Q: A phenylalanine stands out from one of the target's helices, in the middle of the binding site. What protein is this?

A: A PA2169 family four-helix-bundle protein from a Hyphomonadaceae bacterium, or possibly one domain of it. The structures and binding effects discussed here are all computed, not measured.

Q: Here are the sequences.

Target: MQASRDDIEALNDITKILIDGSALYQKAGELADDANASTAIADVTSERRALCSEFQNQVRTLGGDPADDGTVLGASHKGFMSLRSLVDNDTKTAVSEVERGEDYLRDEIKKRLEDKTLSPQVQAFLNDALSRIRSGHDRISALKRQYN

Starting minibinder: QIRLLILAIAFYEFLQEQVNVYSYLIRDRDDDDDDDDDDRDFRGSQLDYLKDLANDMRDFIDKVIEKLNQ

Backbone model:
């Protein structure tokens, strides 16, 4: 099966977001001092790490070189959250920043699905990823409403 | 409180530098590119997110300064 450069690039862009998100969410879980919030964030963290591995495997299957490091954006977001938690409520900050990360991940996958240059195989893979992300995002959004 | 403010300002300057770098990379690429819109779109999305973080960081600095001036 021949994959286009667009397929591999799209998957690696999302892989970088997943690497960034995994690091952010792990830190958010450590900052949250409420057991329900910390557990929910840890579950999403685990799910996003598994998803990241699946994206990397898909890149390998297509003959590409999978992304294995994050971006300056991810490090910046994690730094911002850590600083904000020193003044604001730790759990509220953690949950809010996880939701921001989940929103970004969802939106970037949606953008790539709107790009009709991707193969049907990668489109199906991204649609499956969106379905899995929605469940975790809904849990985080419900949790955020509890702390507001 | 002073140490937190110094750290926050240093981090804000770092964020602004990243915004400048991403803005430069997007402009420089436009001059001779071969229609790779996906690369420009991702960098543009990252730039927008970095700008949002920088704005939020400025608001945080304002809050810290306000607390110092109580």
């Amino acid at each position: 099966m021949q994959a286009s450069r667009d397929d591999i690039e799209a998957l690696n862009d999302i892989t970088k977001i997943l690497i960034d998100g995994s690091a952010l969410y792990q830190k958010a879980g450590e900052l949250a001092d409420d057991a329900n919030a910390s557990t929910a964030i840890a579950d999403v963290t685990s799910e996003r790490r598994a998803l990241c591995s699946e994206f990397q495997n898909q890149v390998r299957t297509l003959g590409g070189d999978p992304a294995d490091d994050g971006t300056v954006l991810g490090a910046s977001h994690k730094g911002f959250m850590s600083l904000r938690s020193l003044v604001d409520n730790d759990t509220k900050t953690a949950v809010s920043e996880v939701e921001r990360g989940e929103d970004y991940l969802r939106d970037e996958i949606k953008k790539r699905l709107e790009d009709k240059t991707l193969s049907p195989q990668v489109q199906a893979f991204l649609n499956d990823a969106l379905s899995r992300i929605r469940s975790g995002h809904d849990r985080i959004s419900a949790l955020k409403r509890q702390y507001n | 409180q002073i140490r937190l403010l110094i750290l926050a300002i240093a981090f804000y300057e770092f964020l602004q530098e990243q915004v400048n770098v991403y803005s430069y990379l997007i402009r420089d690429r436009d001059d001779d590119d071969d229609d790779d819109d996906d690369d420009r779109d991702f960098r543009g999305s990252q730039l927008d997110y970095l700008k949002d973080l920088a704005n939020d960081m400025r608001d945080f600095i304002d809050k810290v300064i306000e607390k110092l001036n109580q």

How do they meet?

A: Both binder helices lie against the target, surrounding its phenylalanine, Phe80, with binder Phe11, Leu53, Asp56 and Met57. Every edit is to the binder, and each mutant is compared with the best design so far.

Q: Phe11, in the first helix, rests on target Ser76, Gly79, Phe80 and Leu83. Is p.Phe11Ile an upgrade?

A: No, a predicted downgrade. Isoleucine only grazes those residues, and neighbouring contacts shift. It probably lacks the reach to cover the flat patch around target Gly79.

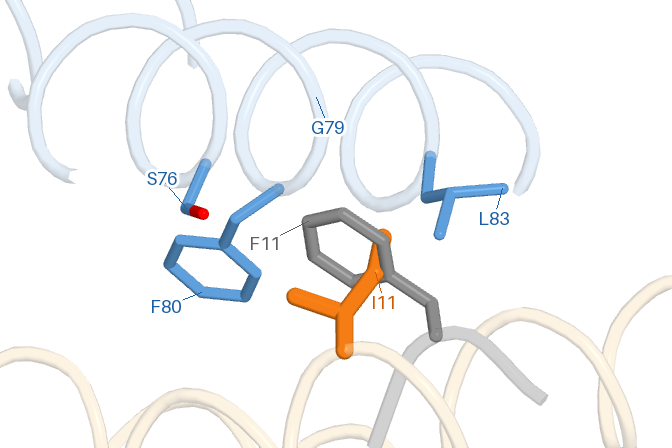
The edit p.Phe11Ile beside target Ser76, Gly79, Phe80 and Leu83, with the old side chain gray, the new orange and the target blue. Only one of the repeated predictions is pictured each time, with dashes for its possible hydrogen bonds; only those that persist from model to model count as bonds in the text.

Q: Asn55, in the second helix, has no lasting contact with the target. Does p.Asn55Ser do anything to binding?

A: Yes, it is predicted to strengthen it, and is carried forward. Serine makes no steady contact either, though binder Gln46 gains a hydrogen bond to target Thr71. Any effect seems indirect, and the contacts don't really explain it.

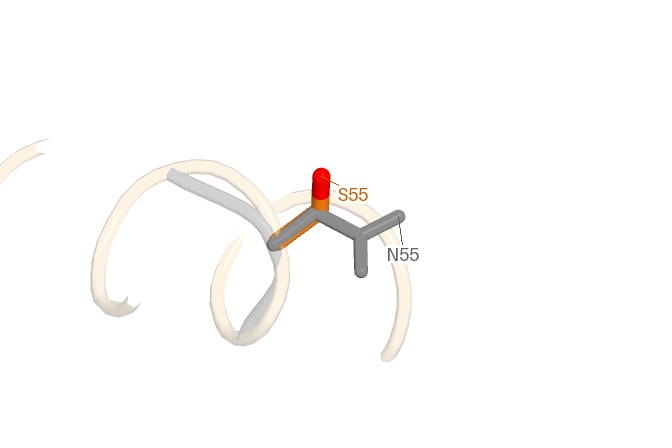
The edit p.Asn55Ser, with no target residue near enough to draw.

Q: Leu50, in the same helix, sits against target Leu73. Is p.Leu50Met worth pursuing?

A: No, it is expected to bind far worse. No reliable bound arrangement emerges. Methionine is also hydrophobic, so leucine's particular shape may be what matters.

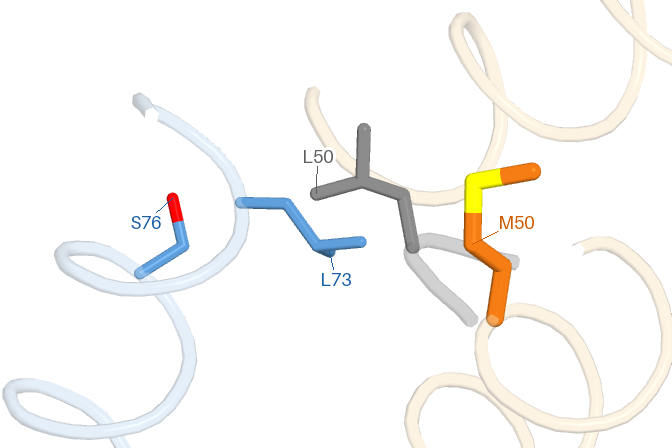
The edit p.Leu50Met near target Leu73 and Ser76.

Q: Phe42, earlier in that helix, lies against target Asp13 and Ile17. Gain, loss or no change from p.Phe42His?

A: A large predicted loss, with the binder's placement left uncertain. A smaller, more polar ring may be a poor partner for target Ile17.

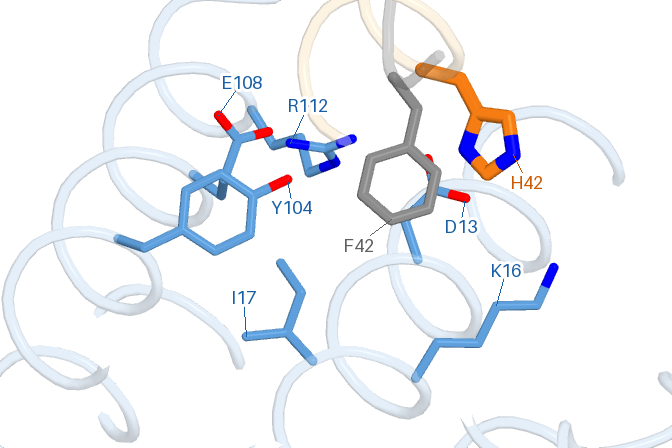
The edit p.Phe42His laid onto the earlier design's pose, near target Asp13, Ile17 and Tyr104.

Q: At that same contact with target Asp13 and Ile17, p.Phe42Tyr: keep or toss?

A: Toss; predicted binding worsens sharply, again without a trustworthy pose. Tyrosine adds only a hydroxyl, which suggests that this spot favors a wholly nonpolar ring.

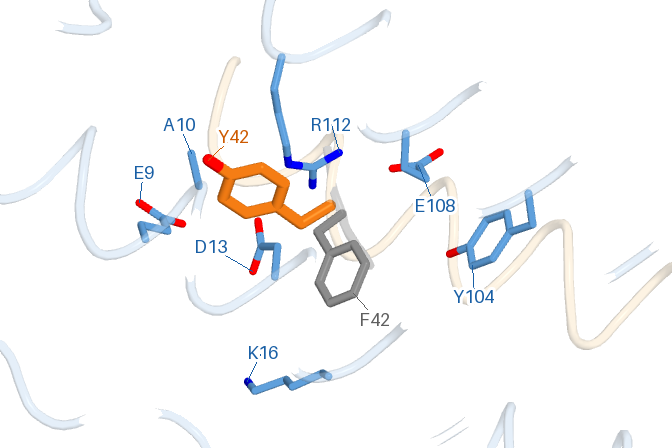
The edit p.Phe42Tyr laid onto the earlier design's pose, near target Asp13, Lys16 and Tyr104.

Q: Leu53, midway along the second helix, nestles against target Ser76, His77 and Phe80. Is p.Leu53Gly an upgrade or a downgrade?

A: A steep predicted downgrade, with no dependable complex. Losing the side chain probably leaves a hollow at the centre of the interface, and glycine can also loosen a helix.

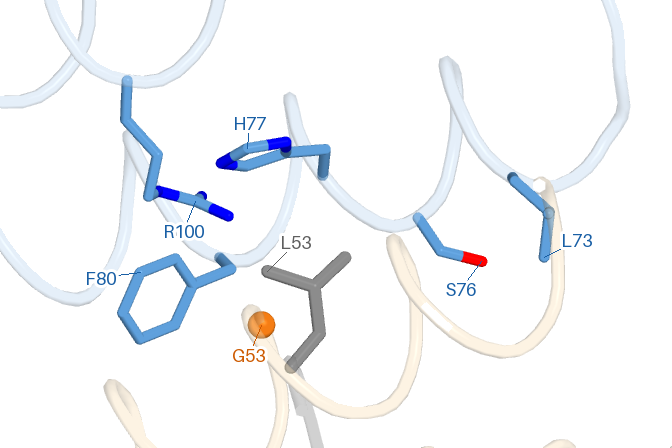
The edit p.Leu53Gly beside target Ser76, His77 and Phe80.

Q: Tyr49, a turn away, touches target Leu73, His77, Arg100 and Tyr104, and hydrogen-bonds to that histidine. Is p.Tyr49Phe an upgrade?

A: Yes, a large predicted upgrade, and it joins p.Asn55Ser in the best design so far. The ring keeps the same neighbours, while the hydrogen bond goes, as does the one from binder Gln46 to target Thr71. Perhaps burying the hydroxyl costs more than its bond repays.

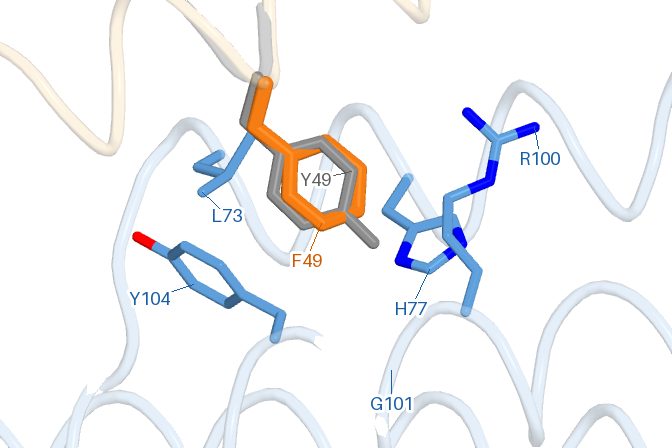
The edit p.Tyr49Phe among target Leu73, His77, Arg100 and Tyr104.

Q: Asp38, near the start of the second helix, sits close to the like charges of target Asp6, Glu9 and Asp115. Does p.Asp38Tyr affect binding at all?

A: Not really; it is predicted to be neutral, so aspartate stays. Tyrosine leans on target Asp6, Arg112, Asp115 and Leu118, and hydrogen-bonds to Asp115 and Thr117. The contacts don't explain why this brings no benefit, though exposure to water may mute both the old repulsion and the new bonds.

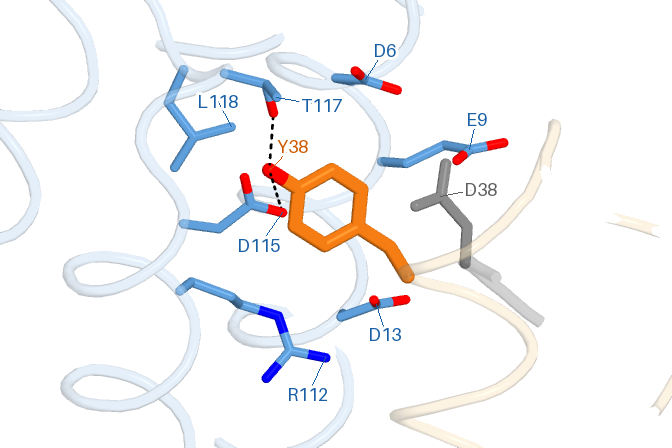
The edit p.Asp38Tyr near target Asp6, Arg112, Asp115, Thr117 and Leu118.

Q: Leu7, in the first helix, touches target Leu83. Is p.Leu7Lys worth pursuing?

A: Not for binding, which is predicted to stay about the same, so leucine remains. Lysine makes no stable contact, suggesting that the original one contributes little.

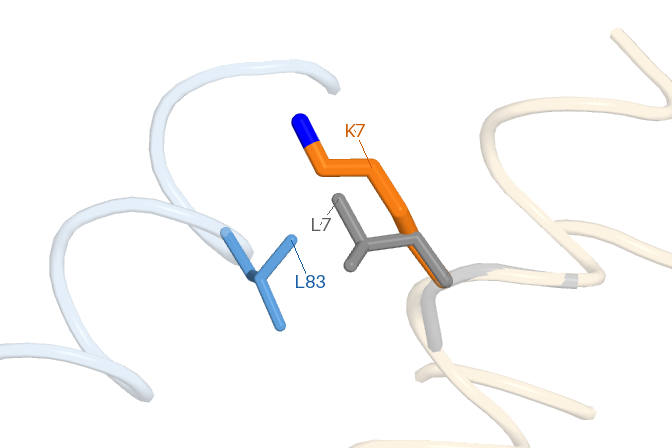
The edit p.Leu7Lys near target Leu83.

Q: With Phe49 now in the binder, Phe42 still lies against target Asp13 and Ile17. Gain, loss or no change from p.Phe42Tyr in this setting?

A: A large predicted loss. This time there is a pose: tyrosine leaves those residues for target Lys111 and Arg112, hydrogen-bonding to Asp115. The hydroxyl may draw the ring toward polar partners that can't replace its original seat.

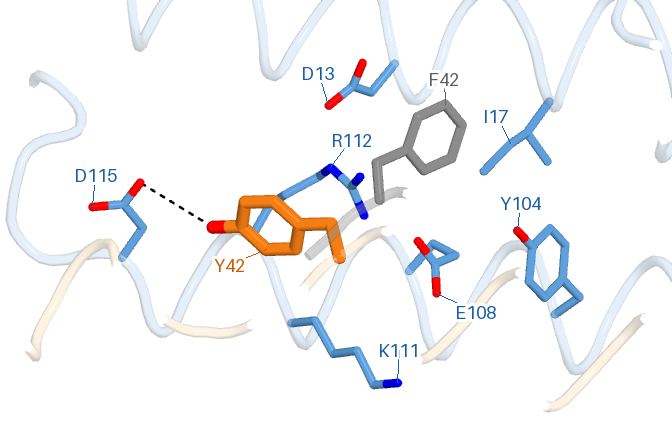
The edit p.Phe42Tyr with target Asp13, Ile17, Lys111, Arg112 and Asp115.

Q: Back at Leu50, against target Leu73, p.Leu50Ile: keep or toss?

A: Toss; modelled binding is much worse. Isoleucine still touches target Leu73, but binder Phe42 picks up target Arg112 and binder Asp38 moves away from its acidic neighbours. Branching nearer the backbone may disturb how the helix sits.

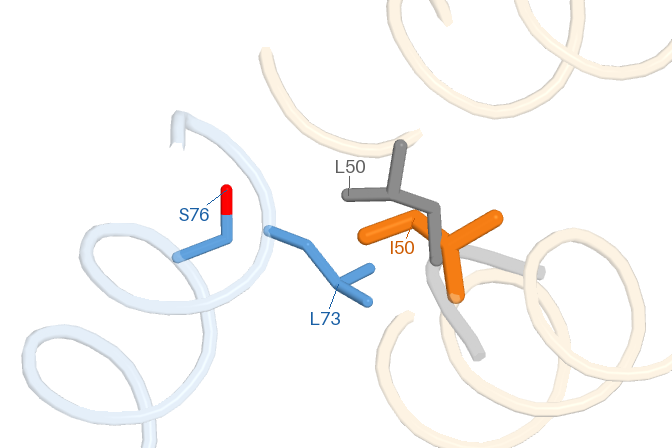
The edit p.Leu50Ile near target Leu73 and Ser76.

Q: At Leu53, against target Ser76, His77 and Phe80, is p.Leu53Asp an upgrade or a downgrade?

A: A severe predicted downgrade, with no convincing placement. Like glycine, aspartate fails to supply hydrophobic bulk, and it would probably bury a charge too.

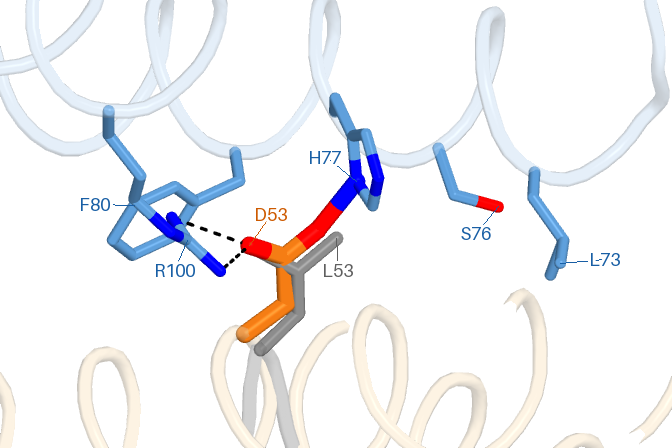
The edit p.Leu53Asp beside target Ser76, His77 and Phe80.

Q: Is p.Leu50Lys an upgrade at the contact with target Leu73?

A: No, a major predicted downgrade, and the pose is unresolved. A charge suits this greasy contact poorly, but given methionine and isoleucine, the common problem is probably shape.

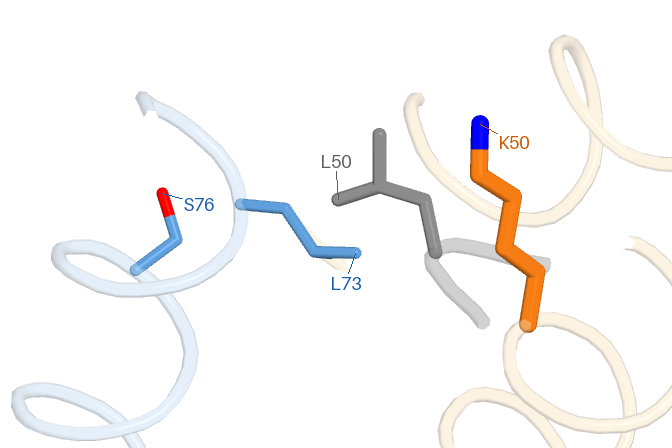
The edit p.Leu50Lys near target Leu73 and Ser76.

Q: Lys63, late in the second helix, forms a salt bridge with target Asp88, touches Val87 and sits near the positive Arg84. Does p.Lys63Asn do anything to binding?

A: Not really; the prediction is neutral, and lysine stays. Asparagine just brushes target Asp88, and binder Phe60 loses touch with target Leu83. Relief from the arginine's repulsion may offset the lost salt bridge.

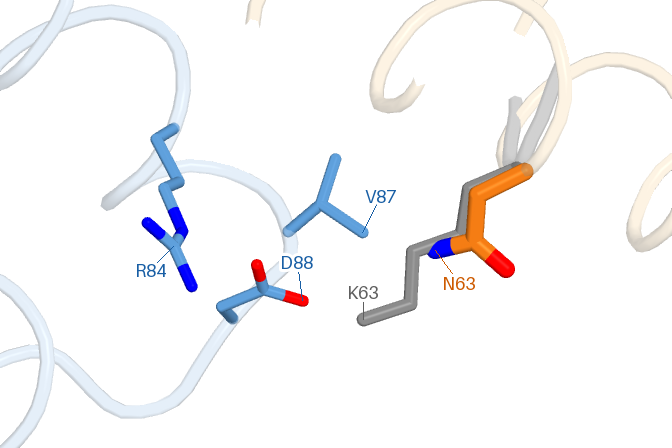
The edit p.Lys63Asn near target Arg84, Val87 and Asp88.

Q: Phe60, a turn earlier, lies against target Leu83, Arg84 and Val87. Is p.Phe60Leu worth pursuing?

A: Yes, it is predicted to bind better, and is carried forward. Leucine keeps those partners, while binder Leu4 reaches target Leu86 and binder Val64 reaches target Val87. Binder Lys67 trades its packing against that valine for a hydrogen bond to its backbone. The smaller side chain plausibly lets this end settle closer.

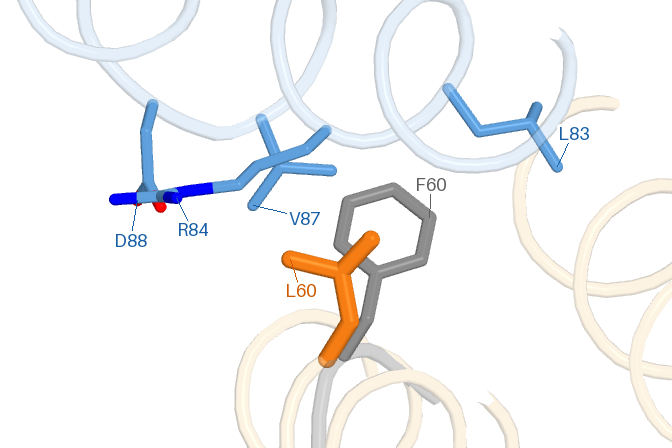
The edit p.Phe60Leu beside target Leu83, Arg84 and Val87.

Q: Lys67, near the binder's tail, makes that bond to target Val87. Gain, loss or no change from p.Lys67Arg?

A: No real change is predicted, so lysine is retained. Arginine preserves the bond and also rests against the valine. Either long, positive side chain seems to serve.

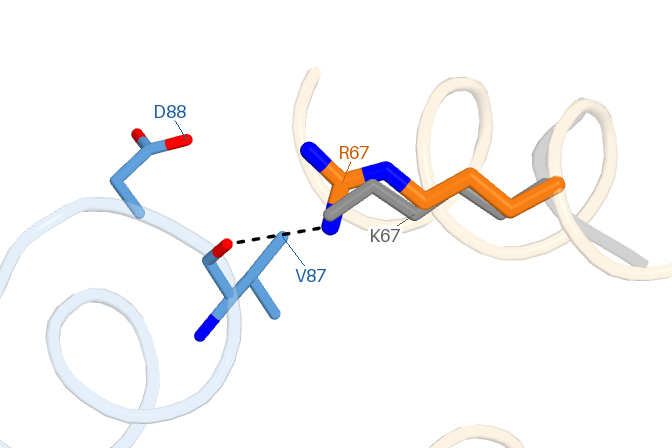
The edit p.Lys67Arg near target Val87 and Asp88.

Q: Which design is best overall?

A: The one combining p.Asn55Ser, p.Tyr49Phe and p.Phe60Leu. It is predicted to bind far better than the starting design, with a confidently modelled interface.

Its sequence is: QIRLLILAIAFYEFLQEQVNVYSYLIRDRDDDDDDDDDDRDFRGSQLDFLKDLASDMRDLIDKVIEKLNQ

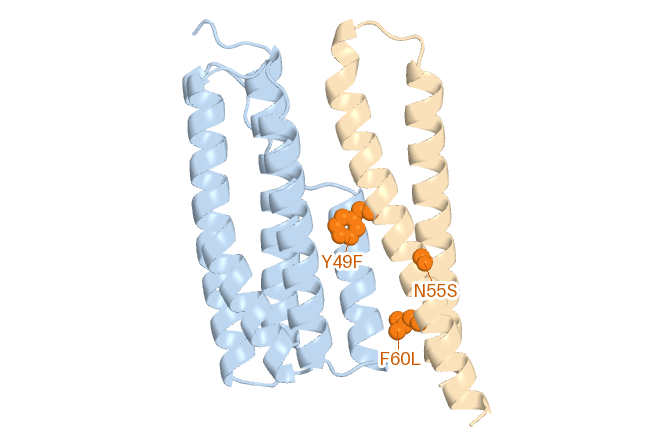
The whole final complex, target pale blue and binder pale orange, with side chains that differ from the start as orange spheres.

Q: What does this target want from a binder?

A: The predictions favor well-fitted nonpolar side chains along the target helix running from Leu73 to Leu83. On the binder, that means phenylalanine at 49 beside target His77 and Tyr104, leucine at 50 against target Leu73, and leucine at 53 and phenylalanine at 11 around target Phe80. Phenylalanine at 42, on target Ile17, holds one end, and leucine at 60, by target Val87, suits the other. Serine is favored over asparagine at 55, for unclear reasons.

The substitutions tried at binder positions 7, 38, 63 and 67 barely alter predicted binding, even when they add hydrogen bonds or remove a salt bridge. The predictions argue against polar groups on the rings at 42 and 49, shorter side chains at 11 and 53, charges at 50 and 53, and even close hydrophobic relatives of leucine at 50.